# Designing a minibinder against a clostridial 4VR domain protein

The target is a 4-vinyl reductase (4VR) domain-containing protein from Clostridia, possibly just one domain of it: MSMHSYTDLINNSRTCLSSDIPLSTFRLLRLIGIKEILGDSAGPTLYMTGKSVGKQIPVNTTEQFMDFIIDHRIGIPEIENIDENNIIVRVWECMTCSGLPNTGELLCHFESGLIAGAAENITGRRAKCTQTKGISHGDSYCQFELFFF

The starting design is a helical minibinder of 92 residues: NERRFFNRIRRGMIERLQEIAEQDPNSPEGQRRRQNILAAYKIVNRVASARKAGAPPFGDYSEGEREEIRRILYAAGKDSGFSDEDIERLLS

The two are predicted to dock like this:
């Protein structure tokens, strides 16, 4: 159980600094700190973290989810429905990997989880989400395949 | 259908955002244009969501607020290439 609600977290009371932080602050935590502590477990842990978050945000429609992604500076989303069980989610300017060099890695584990969790919250169906393209993997955007069981 | 309409509009805006970021990343004008397109993107999402719910997207807006919505959409259409007909469809 979270000690804070989503509504508590979006209050912006900083008078001298904006509510924004640089991407480097976020990436130090996600790509350096968590990786050093958890090693090979970092990816799965970030996915589970994202999925928990996605289930808790006040997003009831696909469009609200796209607005959430933009509003929180996660990226610029596009959603393509393939069939009843398969959705492609694309994200440009992804907060995790935009501007990073091509290391051959898919790094957006938190975002994969977030998409899956929000999708479960919106649809009531169980879902998983797998990253299939990434800027740090040499692609122009991040791509995720969302599957419903 | 409605989903194809909204997806086409969104794709055009995404493509234009990337073009502006590549060609004019740092000027105040380039930044203003990108922010306007992002604002239009969120307006499109509001319309799509409201139509799924069978509700008017701007029912609680004042006339001044509706005029600002129009200004944002027409500026984005000029930048992103969606037509006056597309805009009037969004506003209907």
């Amino acid at each position: 159980m979270s000690m804070h609600s989503y509504t508590d977290l979006i209050n912006n009371s900083r008078t001298c600094l904006s509510s924004d932080i640089p991407l480097s602050t976020f990436r130090l935590l996600r790509l350096i700190g968590i990786k050093e502590i958890l090693g090979d477990s970092a990816g799965p842990t970030l996915y589970m973290t994202g999925k928990s978050v996605g289930k808790q945000i006040p997003v009831n429609t696909t469009e609200q989810f796209m607005d959430f992604i933009i509003d929180h500076r996660i990226g610029i989303p596009e959603i393509e429905n393939i069939d009843e069980n398969n959705i492609i989610v694309r994200v440009w300017e992804c907060m995790t990997c935009s501007g990073l060099p091509n290391t051959g890695e898919l790094l957006c584990h938190f975002e994969s989880g977030l998409i899956a969790g929000a999708a479960e919250n919106i649809t009531g169906r169980r879902a998983k989400c797998t990253q299939t393209k990434g800027i740090s993997h040499g692609d122009s955007y991040c791509q995720f395949e969302l599957f419903f069981f | 259908n409605e989903r194809r309409f909204f997806n086409r509009i969104r794709r055009g805006m995404i493509e234009r955002l990337q073009e502006i970021a590549e060609q004019d990343p740092n000027s105040p004008e380039g930044q203003r244009r990108r922010q306007n397109i992002l604002a239009a993107y969120k307006i499109v999402n509001r319309v799509a969501s409201a139509r799924k719910a069978g509700a008017p997207p701007f029912g609680d807006y004042s006339e001044g607020e509706r005029e600002e919505i129009r200004r944002i959409l027409y500026a984005a259409g000029k930048d992103s290439g969606f037509s006056d007909e597309d805009i009037e469809r969004l506003l209907s």

The site on the target has two parts. A helical face carries the acidic E63, D67 and D71 alongside the hydrophobic M66 and I70. Next to it, strands present I76, P77 and W92, with the charged E78 and R90 nearby.

The binder's helix 1 lies along the strands, with R11 pairing with target E78 and I14 resting against target W92. Helix 2 covers the helical face, where K42 pairs with target D71, while Y41 reaches across to hydrogen-bond to the backbone of target P77.

All structures and binding effects here come from prediction, not from laboratory measurement. Each mutant is built on the running best and compared with it.

## 1. F6L, N7R and A55Q

This triple substitution is predicted to improve binding. In helix 1, N7 only grazes target I79, whereas the longer, positive R7 forms a salt bridge with target E80, despite lying near the like charge of target R90. Position 6 and loop position 55 have no lasting target contact before or after.

The binder also shifts. Its R11 settles against target W92, Y41 against I76 and R46 against E63, while R10, I14 and L17 each give up a contact. The salt bridge is a plausible contributor, but the substitutions cannot be separated. All three enter the running best.

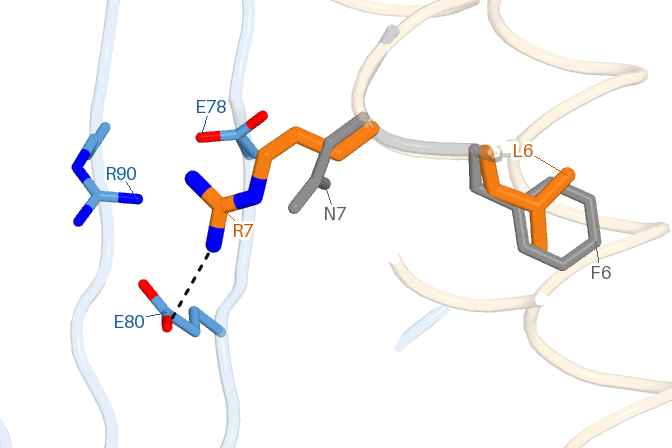
N7R and F6L near target E78, E80 and R90, with the old binder laid onto the new pose; in the close-ups, old side chains are gray, new ones orange and target residues blue. These views use one predicted model apiece and draw its polar contacts as dashes; some don't hold up in repeat predictions, and the text doesn't count them.

## 2. Q18R

Arginine at this helix 1 position is predicted to be harmful. Both Q18 and R18 only brush target W92, so the added length and charge find no new partner. The contacts offer no clear reason for the decline, and Q18 stays.

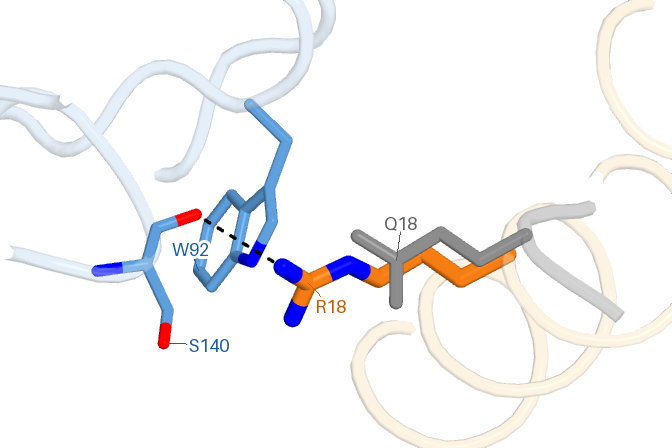
Q18R beside target W92 and S140.

## 3. R3M and R10Y

Together, these helix 1 substitutions are predicted to impair binding severely. In the running best, R3 lightly touches target N81 and R10 lightly touches target E78. The mutant cannot be placed reliably on the target, so its contacts are unknown.

Such light contacts hardly explain so large an effect. Removing two positive charges may weaken the attraction to an acidic surface, but that is an inference. Both arginines are kept.

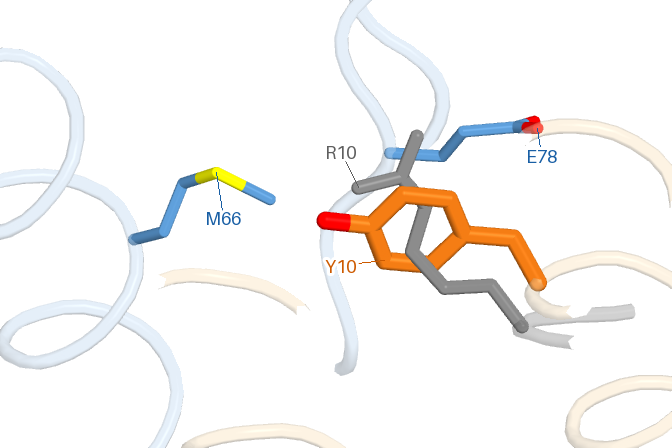
R10Y with target M66 and E78.

## 4. Y41W

A tryptophan here in helix 2 is predicted to be very damaging. Y41 lays its ring against target I70 and I76 and hydrogen-bonds to the backbone of target P77. W41 touches I70 and P77, but loses both the hydrogen bond and I76.

The binder shifts, gaining some helix 1 contacts while K42 leaves target I70, N45 leaves M66 and R11 leaves W92. The larger ring, with its donor in a different place, probably cannot reproduce tyrosine's fit. Y41 remains.

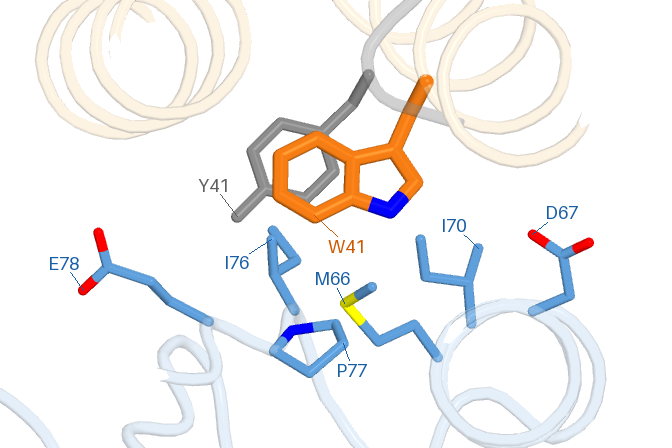
Y41W among target M66, D67, I70, I76, P77 and E78.

## 5. A75E

This helix 3 substitution is predicted to impair binding. Neither alanine nor glutamate at binder position 75 makes a stable contact with the target. Elsewhere, N45 gains a hydrogen bond to target D67, while Y41 loses target I76 and R11 loses target W92. Any effect appears indirect, and the running best is unchanged.

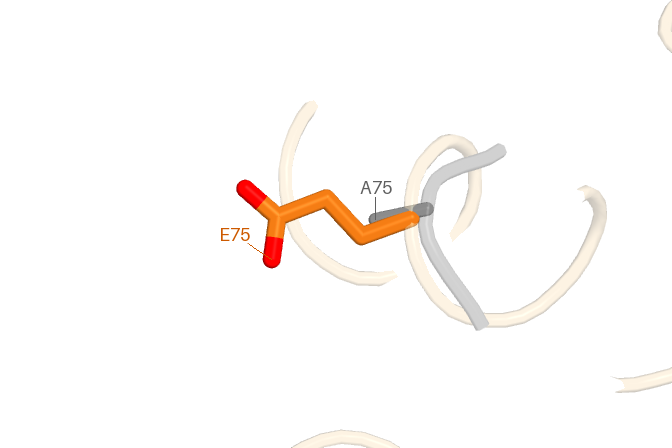
A75E on the binder, with no target residue close enough to draw.

## 6. R7E and Y41F

The pair is predicted to be highly harmful. Reversing the charge at position 7 removes the salt bridge with target E80, leaving E7 just skimming target I79. Phenylalanine lacks tyrosine's hydroxyl, and F41 retains target I70 but loses I76 and the hydrogen bond to P77. Binder R46 also loses its salt bridge with target E63.

Either substitution could account for the damage, although the lost backbone bond echoes Y41W. Neither is adopted.

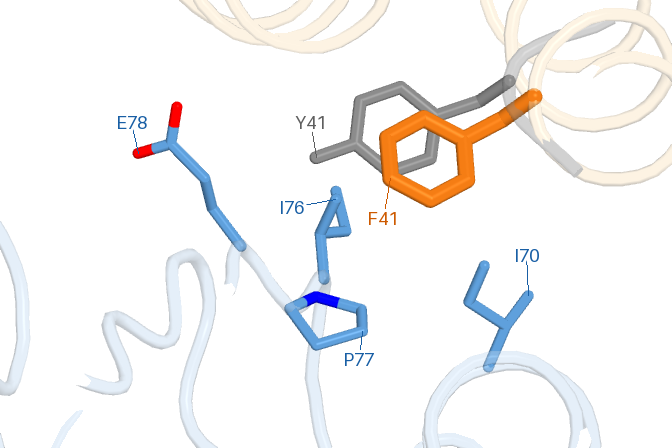
Y41F with target I70, I76, P77 and E78.

## 7. K42N and R46N

Two asparagines in helix 2 are predicted to impair binding greatly. K42 normally stretches along target D67 and I70 to pair with D71, and R46 forms a salt bridge with target E63. With both replaced, no dependable binding pose emerges.

Asparagine is short and neutral, so it presumably offers neither the reach nor the charge that this acidic helix favors. The share of each substitution is unknown, and both are dropped.

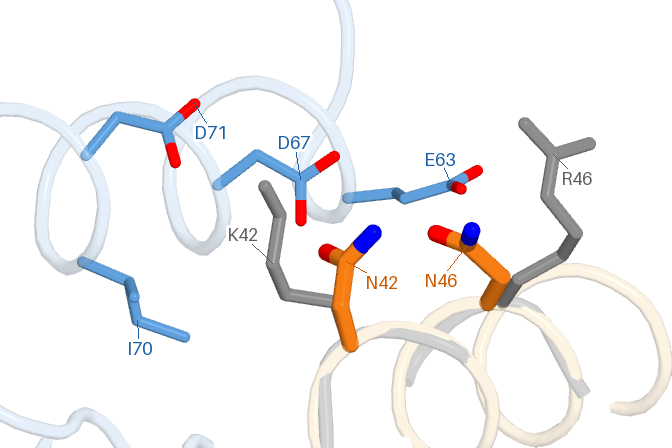
K42N and R46N laid onto the earlier design's pose, with target E63, D67, I70 and D71.

## 8. Q18E

Glutamate at position 18 is predicted to be damaging. It turns a faint contact with target W92 into a hydrogen bond, but over on helix 2, R46 loses its salt bridge with target E63.

A new hydrogen bond need not improve the whole interface. Since arginine also fares worse here, the sign of the charge alone is no explanation. The running best keeps glutamine.

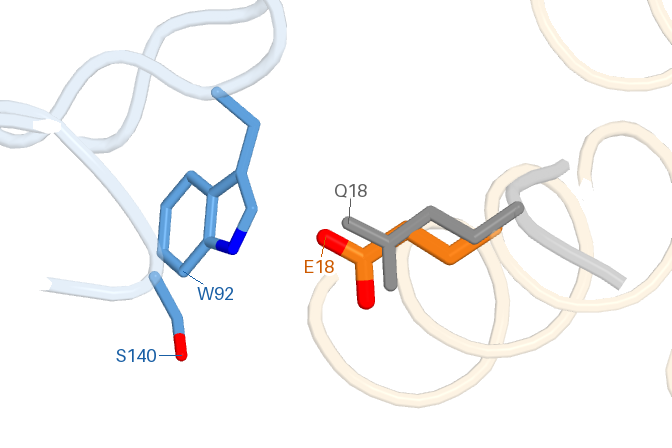
Q18E beside target W92 and S140.

## 9. N45V

Valine at this helix 2 position is predicted to be harmful. N45 rests against target M66, and V45 keeps that contact while adding target E63. Binder R10 also gains a salt bridge with target E78.

These gains do not explain the result. Valine's branched side chain is generally unfavorable in helices, and it puts a nonpolar group beside an acid, either of which might matter. N45 is retained.

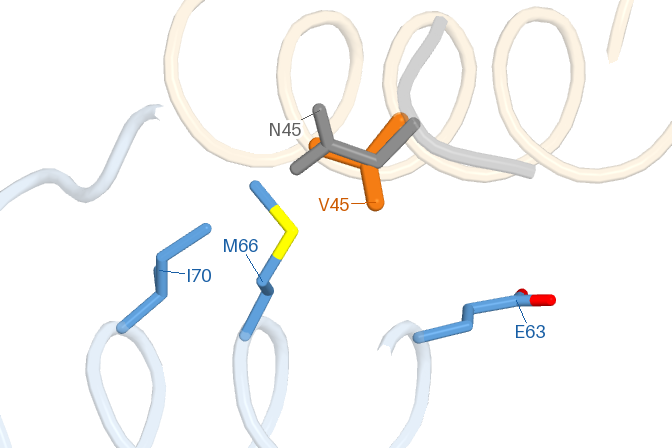
N45V near target E63, M66 and I70.

## 10. R7K, Q18G and R46N

This combination is predicted to be severely damaging. K7 preserves the salt bridge with target E80 and is no longer close to target R90. G18 gives up the slight touch on target W92, and N46 loses hold of the target altogether, including the salt bridge with E63.

R46N now appears in two mutants with large predicted losses, which casts suspicion on it without isolating it. Glycine may also loosen helix 1. The mutant is set aside.

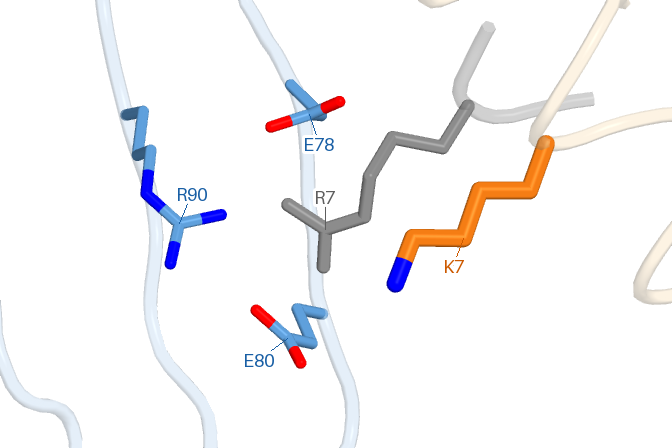
R7K with target E78, E80 and R90.

## 11. S49L

Leucine at this helix 2 position is predicted to be advantageous. The small S49 scarcely reaches target E63, whereas L49 nestles against both T62 and E63 on the target helix.

Even polar residues have carbon atoms that a hydrophobic side chain can cover. Leucine probably fills space that serine leaves open, and it suits a helix well. Because it comes alone, the predicted gain belongs to S49L, which joins the running best.

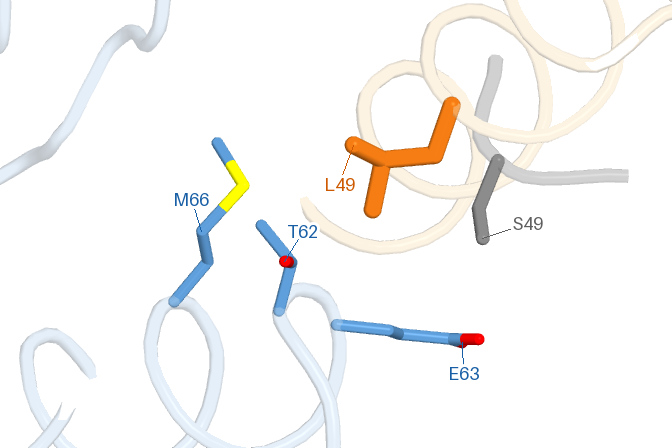
S49L with target T62, E63 and M66.

## 12. I14M, Y41S and N45E

A large impairment of binding is predicted for this trio. Beforehand, I14 in helix 1 sits against target I76 and W92, Y41 contacts target I70, I76 and P77, and N45 touches target M66. The mutant yields no trustworthy pose.

Serine removes the aromatic ring and probably cannot reach the target backbone. Glutamate adds negative charge facing an acidic helix, and methionine changes the shape of a hydrophobic contact. Any of these could contribute, and none is kept.

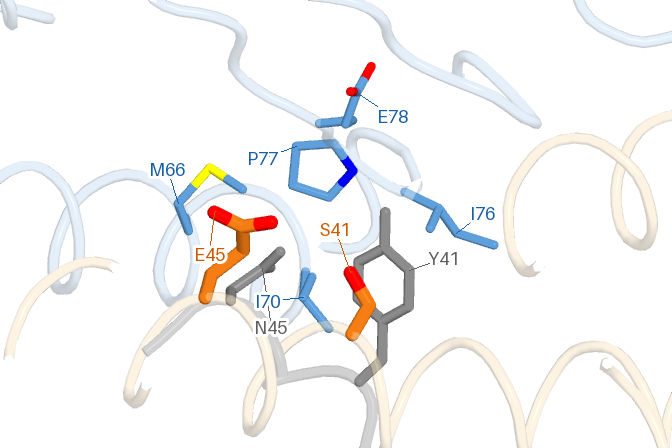
Y41S and N45E with target M66, I70, I76, P77 and E78.

## 13. Q35E and A75E

These two glutamates are predicted to be helpful. Binder positions 35, in helix 2, and 75, in helix 3, have no persistent target contact in either form, so contacts do not explain the gain.

E35 might feel a longer-range attraction to target R73, though no salt bridge is seen. A75E alone fares worse in mutant 5, which points toward Q35E, but that comparison predates S49L and does not settle the credit. Both substitutions are carried forward.

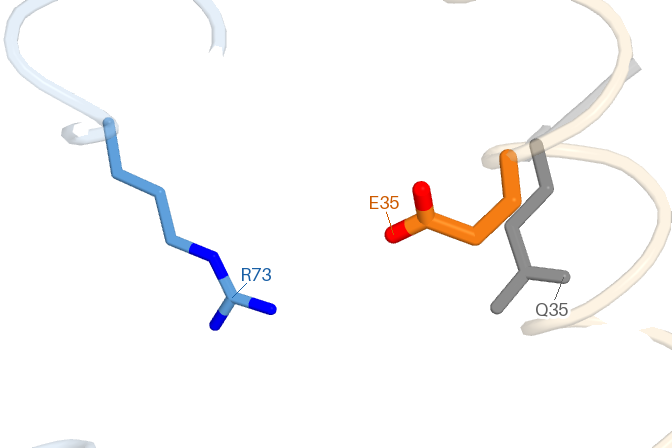
Q35E and target R73.

## 14. R7F and R11Y

Swapping these helix 1 arginines for aromatics is predicted to do great harm to binding. R7 pairs with target E80, and R11 pairs with target E78 while leaning on W92. In the mutant, F7 lies against E78 and Y11 only glances off W92.

The unfavorable proximity to target R90 disappears, but so do the salt bridges. This suggests that pairing with the strand glutamates is worth more than relieving that repulsion. The arginines stay.

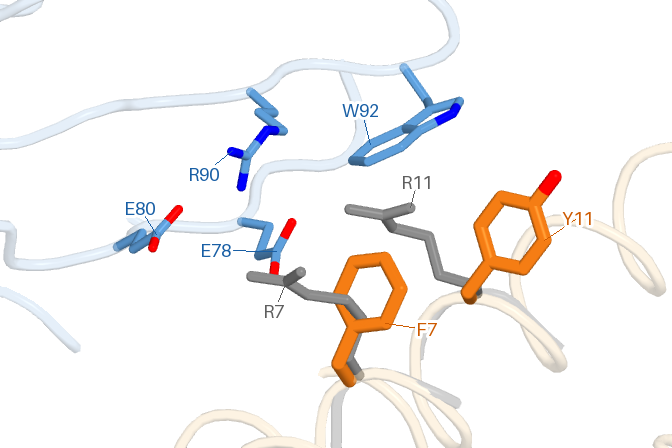
R7F and R11Y with target E78, E80, R90 and W92.

## 15. Q18L, R46K and L49Y

This mutant is predicted to impair binding. By now Q18 hydrogen-bonds to E93 in a target loop, and L18 can only offer it a nonpolar contact. K46 keeps the salt bridge with target E63, and Y49 touches target T62, E63 and M66, just as L49 now does. Elsewhere, R11 lies closer against target E78 and Y41 loses some contact with target P77.

The missing hydrogen bond at position 18 is the most visible cost, though the other substitutions may share the blame. The running best stands.

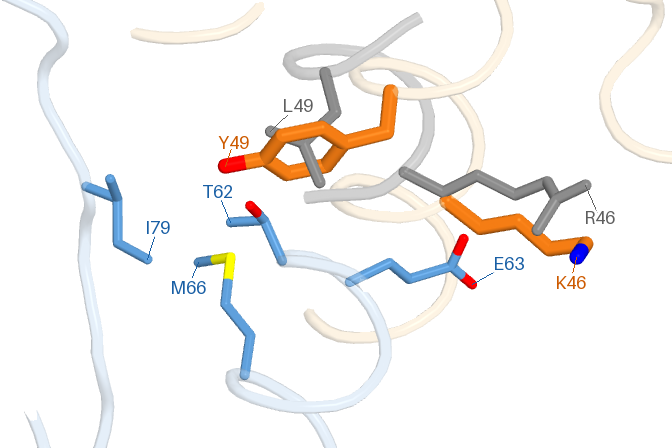
L49Y and R46K with target T62, E63, M66 and I79.

## 16. A21G and D86E

The pair is predicted to improve binding. Binder position 21 in helix 1 and position 86 in helix 4 have no regular contact with the target, before or after. Glutamate generally suits a helix better than aspartate, and glycine adds flexibility, so the effect may work through the binder's own shape. The contacts cannot say, but both enter the running best.

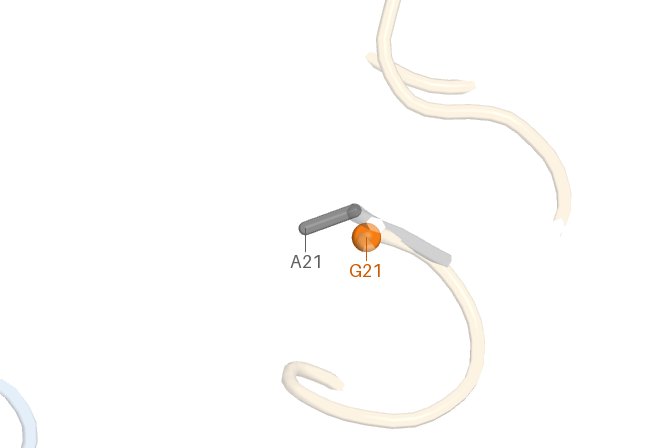
A21G on the binder, with no target residue near enough to draw.

## 17. K52E

This charge reversal in helix 2 is predicted to be tolerated, leaving binding about the same. K52, which pairs with target E63 in the starting design, now lies against target N81 and hydrogen-bonds to it. E52 merely brushes N81. That bond seems to contribute little, and with no gain from the change, K52 stays.

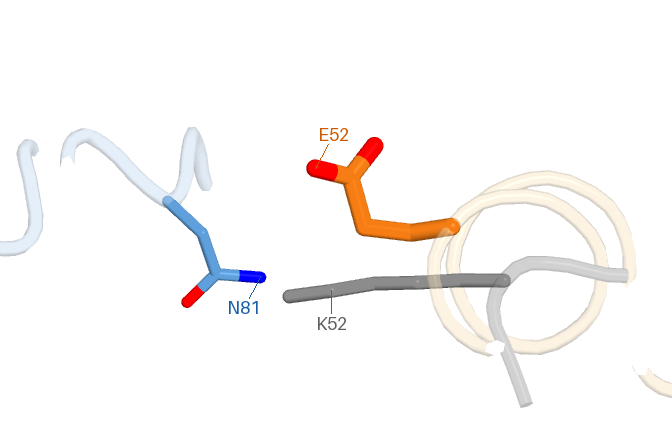
K52E beside target N81.

## What the predictions favor for this target

The overall best design is mutant 16, which carries F6L, N7R, A21G, Q35E, S49L, A55Q, A75E and D86E. It is predicted to bind far better than the start, with a confidently modelled interface.

Its sequence is: NERRFLRRIRRGMIERLQEIGEQDPNSPEGQRRRENILAAYKIVNRVALARKAGQPPFGDYSEGEREEIRRILYEAGKDSGFSDEEIERLLS

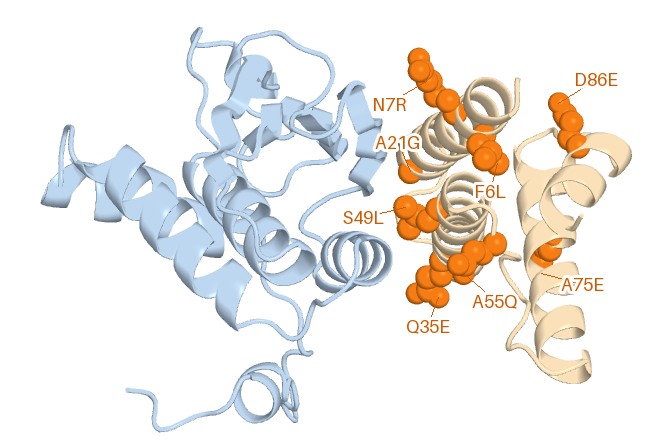
The final complex, with the target pale blue, the binder pale orange and side chains that differ from the start shown as orange spheres.

The predictions favor a hydrophobic center with long, positive side chains around it. At the center, binder Y41 combines a ring against target I70 and I76 with a hydrogen bond to the P77 backbone, and every mutant replacing it fares much worse. Binder L38 covers the same isoleucines, and I14 spans target I76 and W92. Leucine at binder position 49 extends the covered surface over target T62, E63 and M66.

Around this center, binder K42 pairs with target D71, R46 with E63 and R11 with E78. Binder R7 reaches target E80 in earlier models, though that bridge is not among the final contacts. Neutral amides are favored at binder Q18, which hydrogen-bonds to target E93, and N45, which rests against target M66. Position 52 appears more forgiving.

The predictions argue against resizing Y41 or removing its hydroxyl, placing a charge at position 18 or valine at 45, and stripping away the positive residues that face the target's acids. Apart from S49L, the gains come from combined substitutions, mostly away from the interface, so their individual value remains uncertain.